# Design review: a helical minibinder against a phage tail protein

The binder covered a largely hydrophobic surface on a phage tail protein from Hyphomicrobiales, made up of a helical stretch near the N-terminus and the neighboring strands and loops. Acidic side chains bordered the patch.

Target sequence, possibly one domain of the protein: MSLLVGPLATEIAAALEAEGVPYAVTVTRMEGGEPANPWDPPTDPVPTEYPCRGWRDEWDQDVVDGTLIQQNDVKIVVLATTLSIVPTSSETVTVDGLTYNIINITTDPANATFTLQARR

Starting binder, 71 residues: SERLFRKFLEIVEKYSKEAEKVGEEEARFQVEFISALMDGPIGKHFFSKEQRRRLIEVAERYLEEFLKRNN

Predicted complex (target, then binder):
Amino acid sequence: MSLLVGPLATEIAAALEAEGVPYAVTVTRMEGGEPANPWDPPTDPVPTEYPCRGWRDEWDQDVVDGTLIQQNDVKIVVLATTLSIVPTSSETVTVDGLTYNIINITTDPANATFTLQARR
Amino acid sequence: SERLFRKFLEIVEKYSKEAEKVGEEEARFQVEFISALMDGPIGKHFFSKEQRRRLIEVAERYLEEFLKRNN
Repeated sequence: MSLLVGPLATEIAAALEAEGVPYAVTVTRMEGGEPANPWDPPTDPVPTEYPCRGWRDEWDQDVVDGTLIQQNDVKIVVLATTLSIVPTSSETVTVDGLTYNIINITTDPANATFTLQARR
Repeated sequence: SERLFRKFLEIVEKYSKEAEKVGEEEARFQVEFISALMDGPIGKHFFSKEQRRRLIEVAERYLEEFLKRNN
């Protein structure tokens, strides 16, 4: 792992923010409910919101990455430095008041972004 | 935008120079990192194909010069 990846990614995010491109994105994770003692029943988990910054993007026109990307799927790119968790397909993502299920997540080798395949 | 492209050029040059101070492995990783960034969502969303190629080329030139100096 590079010693400079973190600082570089931070400067990249700052440059994008200065151009006013990223906007508000929220990743929601269901957390909690684990009992204090192993003999206690679990309680219902609650939503925890993780605000971040990113943008909505279009899938490439030759979207034949197999049959897994559907016509109405949304691509949401999140700046990794702005999200305090590593997202999984167990979370949801909200952009412009619309909440989507996360179908798939990819990162780049730079770990600068998370690309979320989002589906209603 | 042209302003974002110029800012990214500055960043690429800065971190290419910093990578050389660490060593050859880091300098090679810098090129791989910039290439991945330009082929990924940030590069494709904000930069033309030509701009992406130019950013990668800067990183490659820094590595090439570093390798020449250390042979």

Binder helix 1 lay along the target's helical stretch, helix 2 spanned the N-terminus and the loop around target P109, and helix 3 met the strands around target W55. Every structure and binding outcome here was computed rather than measured. Each trial swapped binder residues in the reference, the best design up to that point.

## 1. I42L

With I42L in binder helix 3, the complex was predicted to be about as stable as the reference, and the swap was not kept. Leucine rested against target L16, W55 and T113, just as isoleucine had. This hydrophobic site apparently accepted either branching pattern.

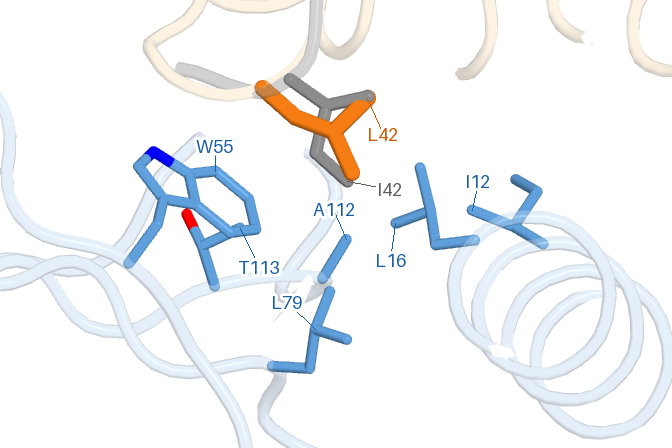
I42L near target L16, W55 and T113, with the old side chain gray, the new one orange and target residues blue. The close-ups each come from a single predicted structure, whose polar contacts are dashed; the text follows the consensus of the predictions, so the two can differ.

## 2. Y15F

With Y15F in place on helix 1, predicted binding stayed level, and the reference stood. Phenylalanine retained the ring's contacts with target L4, P7, L8 and E11 but gave up the hydrogen bond to E11. The hydroxyl therefore seemed dispensable.

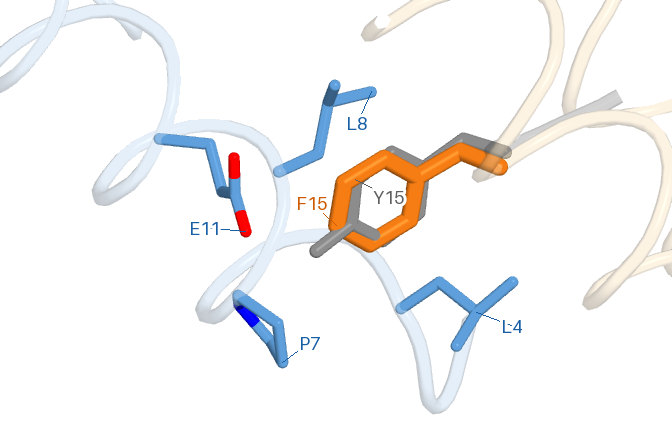
Y15F beside target L4, P7, L8 and E11.

## 3. K14Y

For K14Y, also in helix 1, computed binding stayed put, so lysine remained. Its salt bridge to target E11 disappeared, tyrosine found no lasting partner, and binder Y15 lost its hydrogen bond to E11 as well. These polar links probably contributed little, as is common where water competes for them.

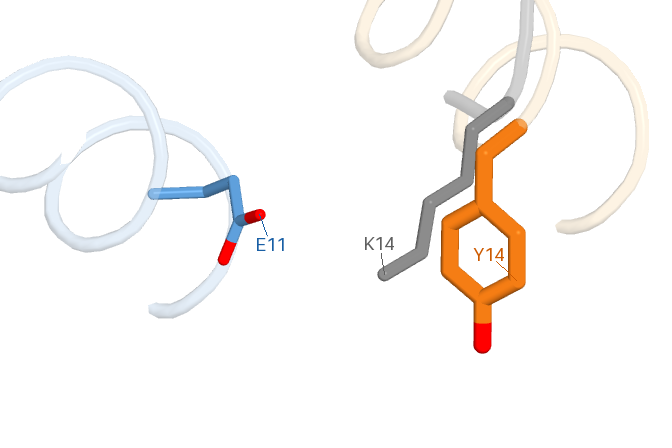
K14Y with target E11.

## 4. H45A

The H45A variant in helix 3 matched the reference in predicted affinity and was set aside. Histidine had leaned on target W55 and D57 and hydrogen-bonded to D57, whereas alanine only grazed them. Histidine seemed to gain little from those contacts.

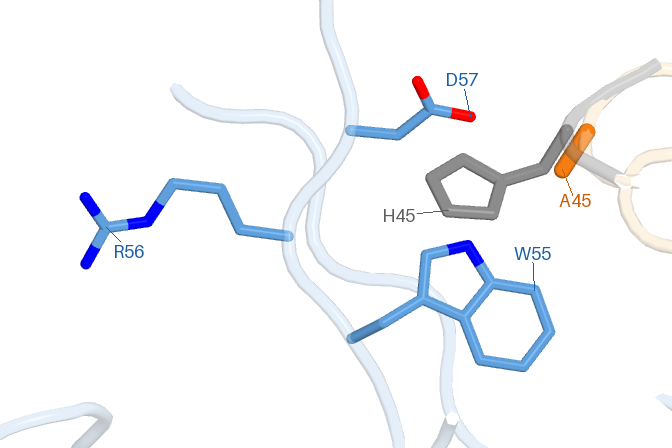
H45A near target W55, R56 and D57.

## 5. E26Q, F33Y, L37R and H45N

The combined effect of E26Q, F33Y and L37R in helix 2 and H45N in helix 3 on predicted binding was unfavorable, and none was kept. The variant could not be placed reliably on the target.

In the reference, binder E26 hydrogen-bonded to target S2 and the backbone of L3 and L4. Binder F33 covered target V5, L8 and A110, binder L37 met target I12, and binder H45 bonded to target D57. Forcing a charged arginine against I12 might have been costly, but the trial could not single out any swap.

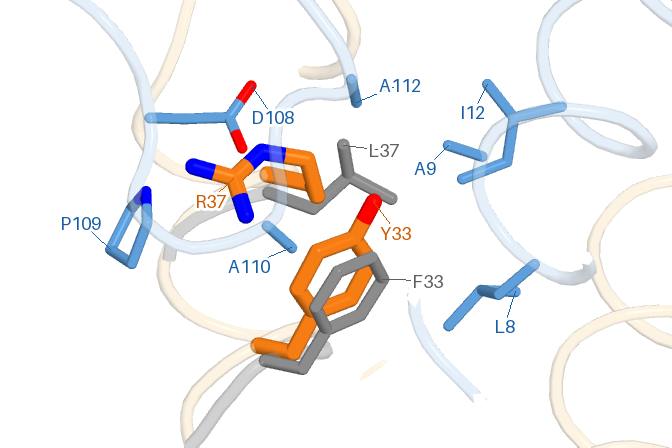
F33Y and L37R near target L8, I12, P109 and A110.

## 6. K14R

Given K14R in helix 1, the modelled complex was about as stable as before, leaving the reference unchanged. Arginine preserved the salt bridge to target E11, while binder Y15's hydrogen bond to E11 dropped out. With lysine, arginine and tyrosine performing alike, position 14 looked permissive.

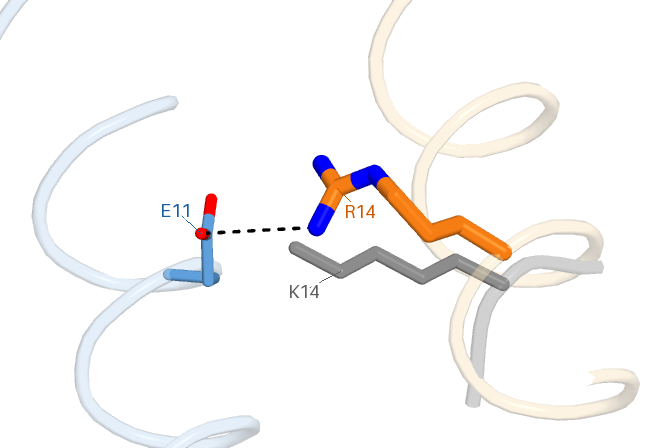
K14R with target E11.

## 7. L4N

With L4N near the start of helix 1, predicted binding fell, and leucine was retained. Binder L4 had nestled against target A15, L16 and E19; the asparagine variant yielded no dependable binding arrangement. A polar amide was probably a poor cover for this mostly nonpolar spot.

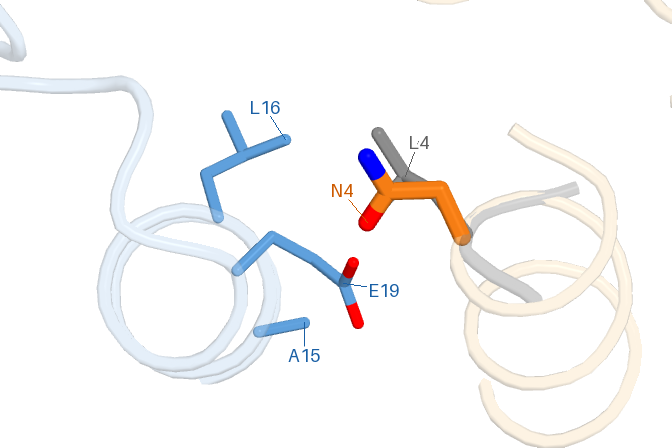
L4N near target A15, L16 and E19.

## 8. Y15V

For Y15V in helix 1, computed binding went down, and the swap was dropped. Tyrosine had spanned target L4, P7, L8 and E11, but with valine the binder's position became uncertain. Since phenylalanine had been tolerated, the likely problem was lost nonpolar reach rather than the missing hydroxyl.

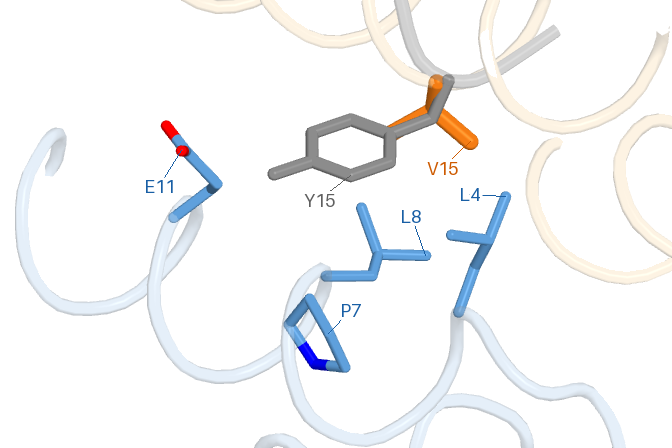
Y15V beside target L4, P7, L8 and E11.

## 9. L37V

The L37V variant in helix 2 came out even in predicted affinity and was not adopted. Valine still touched target I12, and binder I42 picked up a contact with target L79. A smaller hydrophobic side chain appeared sufficient here.

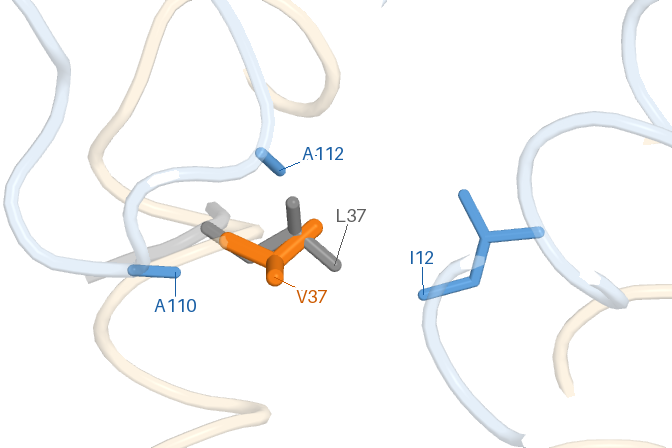
L37V near target I12, A110 and A112.

## 10. H45R

The predicted effect of H45R in helix 3 was favorable, and this variant became the reference. Histidine's contacts with target W55 and D57 gave way to a salt bridge with D57 and a hydrogen bond to the backbone of target R56. Binder I11 meanwhile lost touch with target I12. Arginine's length and positive charge plausibly let it engage this strand more effectively than histidine or alanine.

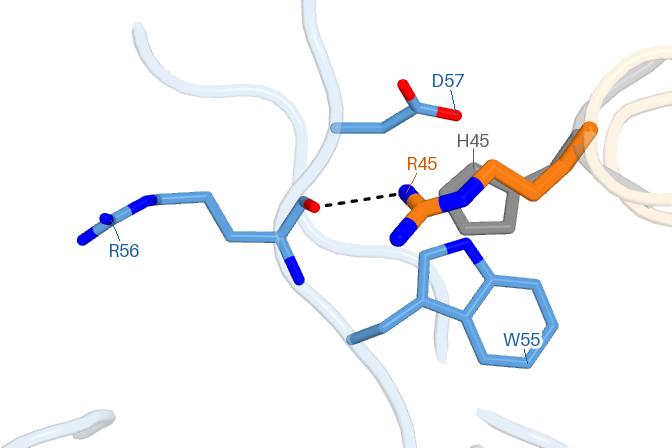
H45R near target W55, R56 and D57.

## 11. F33Y

With F33Y in helix 2, the complex was predicted to be more stable, and the swap was carried forward. The ring stayed against target V5, L8 and A110 but left I12, which binder I11 regained. No new hydrogen bond to the target appeared, so the contacts did not clearly explain the gain. The result did suggest that F33Y alone had not caused the loss in trial 5.

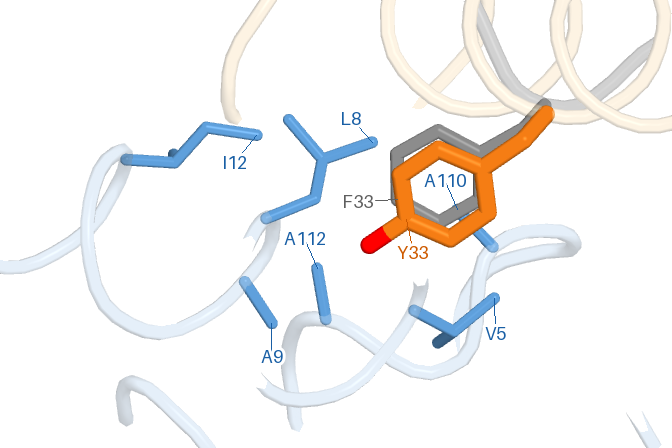
F33Y among target V5, L8, I12 and A110.

## 12. F29L

With F29L in place on helix 2, predicted binding rose, giving a new reference. Phenylalanine had lain against target S2 and V5, while leucine only brushed S2.

Binder Y33 now reached target S2 and P109, and binder Y15 hydrogen-bonded to the backbone of target P7. Binder F8, A36 and P41 lost contacts with target A15, A110 and D108, respectively. Removing the bulky ring may have let neighboring side chains settle better.

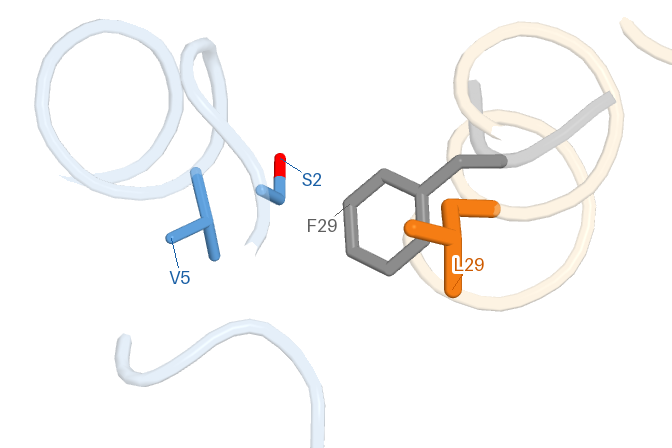
F29L beside target S2 and V5.

## 13. K7R, Y15I, Y33F and L37V

For K7R and Y15I in helix 1 together with Y33F and L37V in helix 2, computed binding went up, and all four entered the reference.

Binder K7 had only skimmed target A15, whereas arginine lay along A15 and E19 and formed a salt bridge with E19. Binder I15 kept contact with target P7 and L8, giving up L4, E11 and the backbone hydrogen bond. The restored binder F33 held target S2, V5, P109 and A110 but not L8, and binder V37 kept target I12 but not A110. Binder I11 and E18 also lost contact with target I12 and L4, respectively.

The new salt bridge was a plausible contributor, but no swap was isolated in this background. Position 15 evidently could manage without a ring, perhaps because isoleucine offered more nonpolar bulk than valine, or because its surroundings had changed.

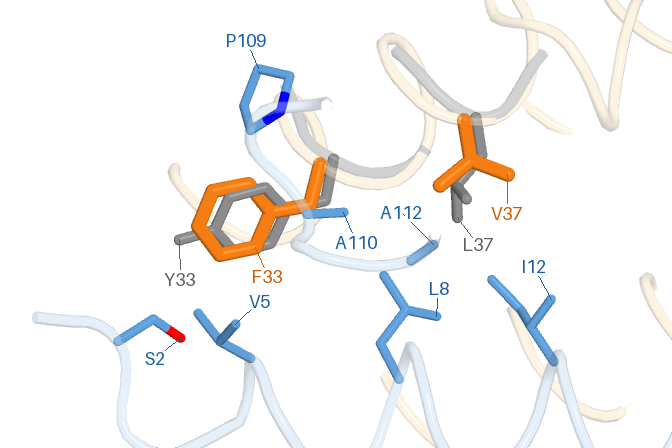
Y33F and L37V near target S2, V5, L8, I12, P109 and A110.

## 14. L4D

The L4D variant in helix 1 suffered a large loss of predicted affinity and was discarded. Leucine's contacts with target A15, L16 and E19 gave way to a complex with no reliable geometry. Like asparagine, aspartate removed hydrophobic cover, and its charge would probably also have been repelled by E19.

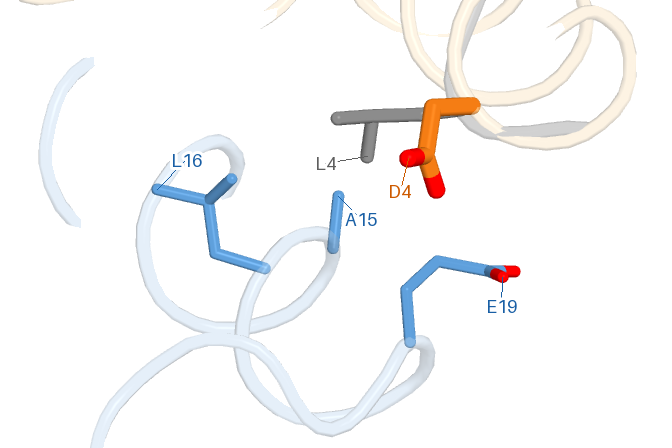
L4D laid onto the earlier design's pose, near target A15, L16 and E19.

## 15. L29Q

L29Q in helix 2 had essentially no effect on predicted binding, so leucine stayed. It had touched target S2, whereas glutamine made no persistent contact. This suggested that the gain in trial 12 owed more to removing phenylalanine than to anything leucine gripped.

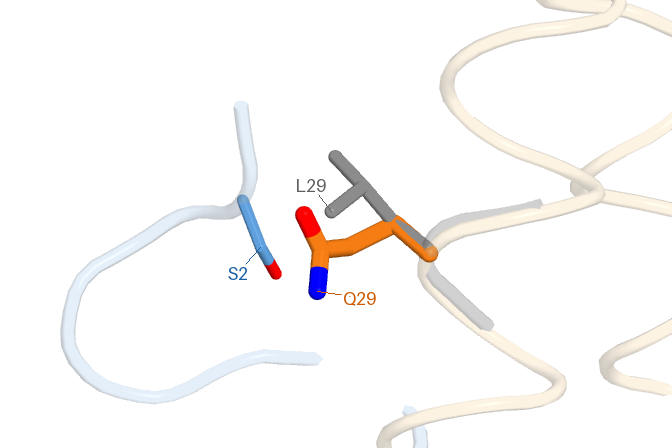
L29Q beside target S2.

## 16. R3E, F8Y, A19K and I34V

With R3E, F8Y and A19K in helix 1 and I34V in helix 2, the complex was predicted to be far less stable, and the reference stood. No trustworthy placement emerged.

Previously, binder R3 had formed a salt bridge with target E19, and binder F8 had covered target I12 and A15. Binder A19 had grazed target L4, and binder I34 had met target L8. Reversing the charge beside E19 and adding a hydroxyl near I12 were both plausible liabilities, though neither was tested alone.

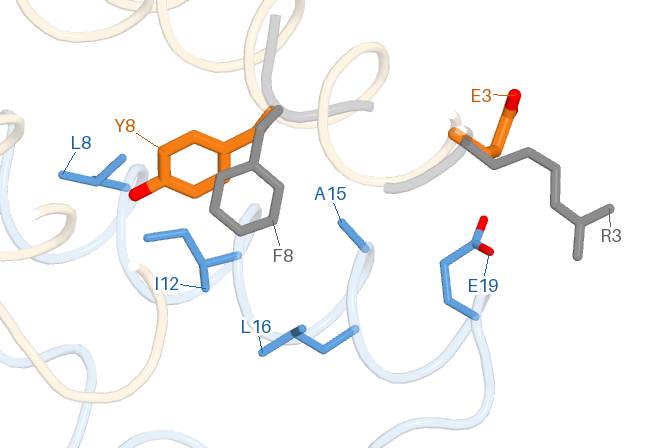
F8Y and R3E near target L8, I12, A15, L16 and E19.

## 17. Q30K

With Q30K in place on helix 2, predicted binding held steady, and the swap was not kept. Glutamine had made only glancing contact with target S2, L4, V5 and L8. Lysine settled on none of them, while binder I11 regained target I12. Position 30 seemed peripheral.

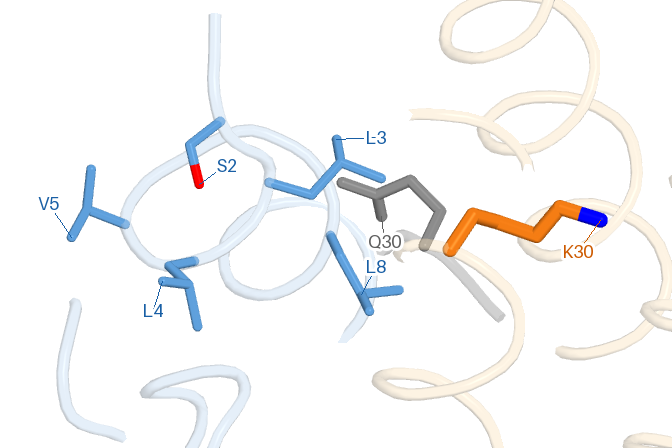
Q30K near target S2, L3, L4, V5 and L8.

## 18. F46W

For F46W in helix 3, computed binding barely moved, and phenylalanine remained. Tryptophan kept target V21 and W55 but lost L16, and binder L4 lost target A15. The larger ring apparently fitted without improving coverage.

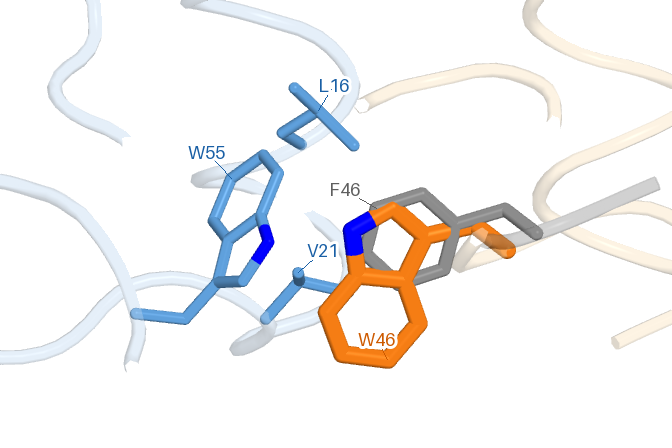
F46W among target L16, V21 and W55.

## The final design

The best design was the reference from trial 13, predicted to bind far better than the start and with a confidently modelled interface. It carried K7R, Y15I, F29L, L37V and H45R, with position 33 back at phenylalanine.

Final sequence: SERLFRRFLEIVEKISKEAEKVGEEEARLQVEFISAVMDGPIGKRFFSKEQRRRLIEVAERYLEEFLKRNN

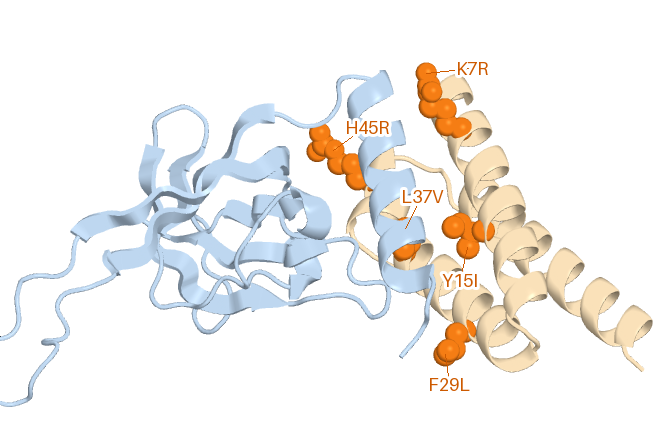
The whole final complex, with the target pale blue, the binder pale orange and side chains that differ from the start as orange spheres.

## What this target wants from a binder

The predictions favored hydrophobic cover along the target's helical stretch. Binder L4, against target A15 and L16, was the clearest requirement. Binder position 15, over target P7 and L8, accepted an aromatic ring or, alongside other swaps, isoleucine. Binder F8, I34 and V37 completed the cover of target L8 and I12.

On either side, the models favored an aromatic ring at binder position 33, against target V5 and the P109 loop, and hydrophobic residues at binder positions 42 and 46, around target L16 and W55. Binder E26 hydrogen-bonded to target S2 but was never varied alone.

At the acidic border, the predictions favored arginine at binder position 45, facing target D57. Binder R3 and R7 paired with target E19, though their individual value was unresolved. Binder positions 14 and 30 tolerated the swaps tried, and position 29 did well with leucine or glutamine.

The predictions argued against polar or acidic residues at binder position 4, valine at 15 and phenylalanine at 29. Arginine at 37 and glutamate at 3 remained suspect, having appeared only in combinations predicted to weaken binding.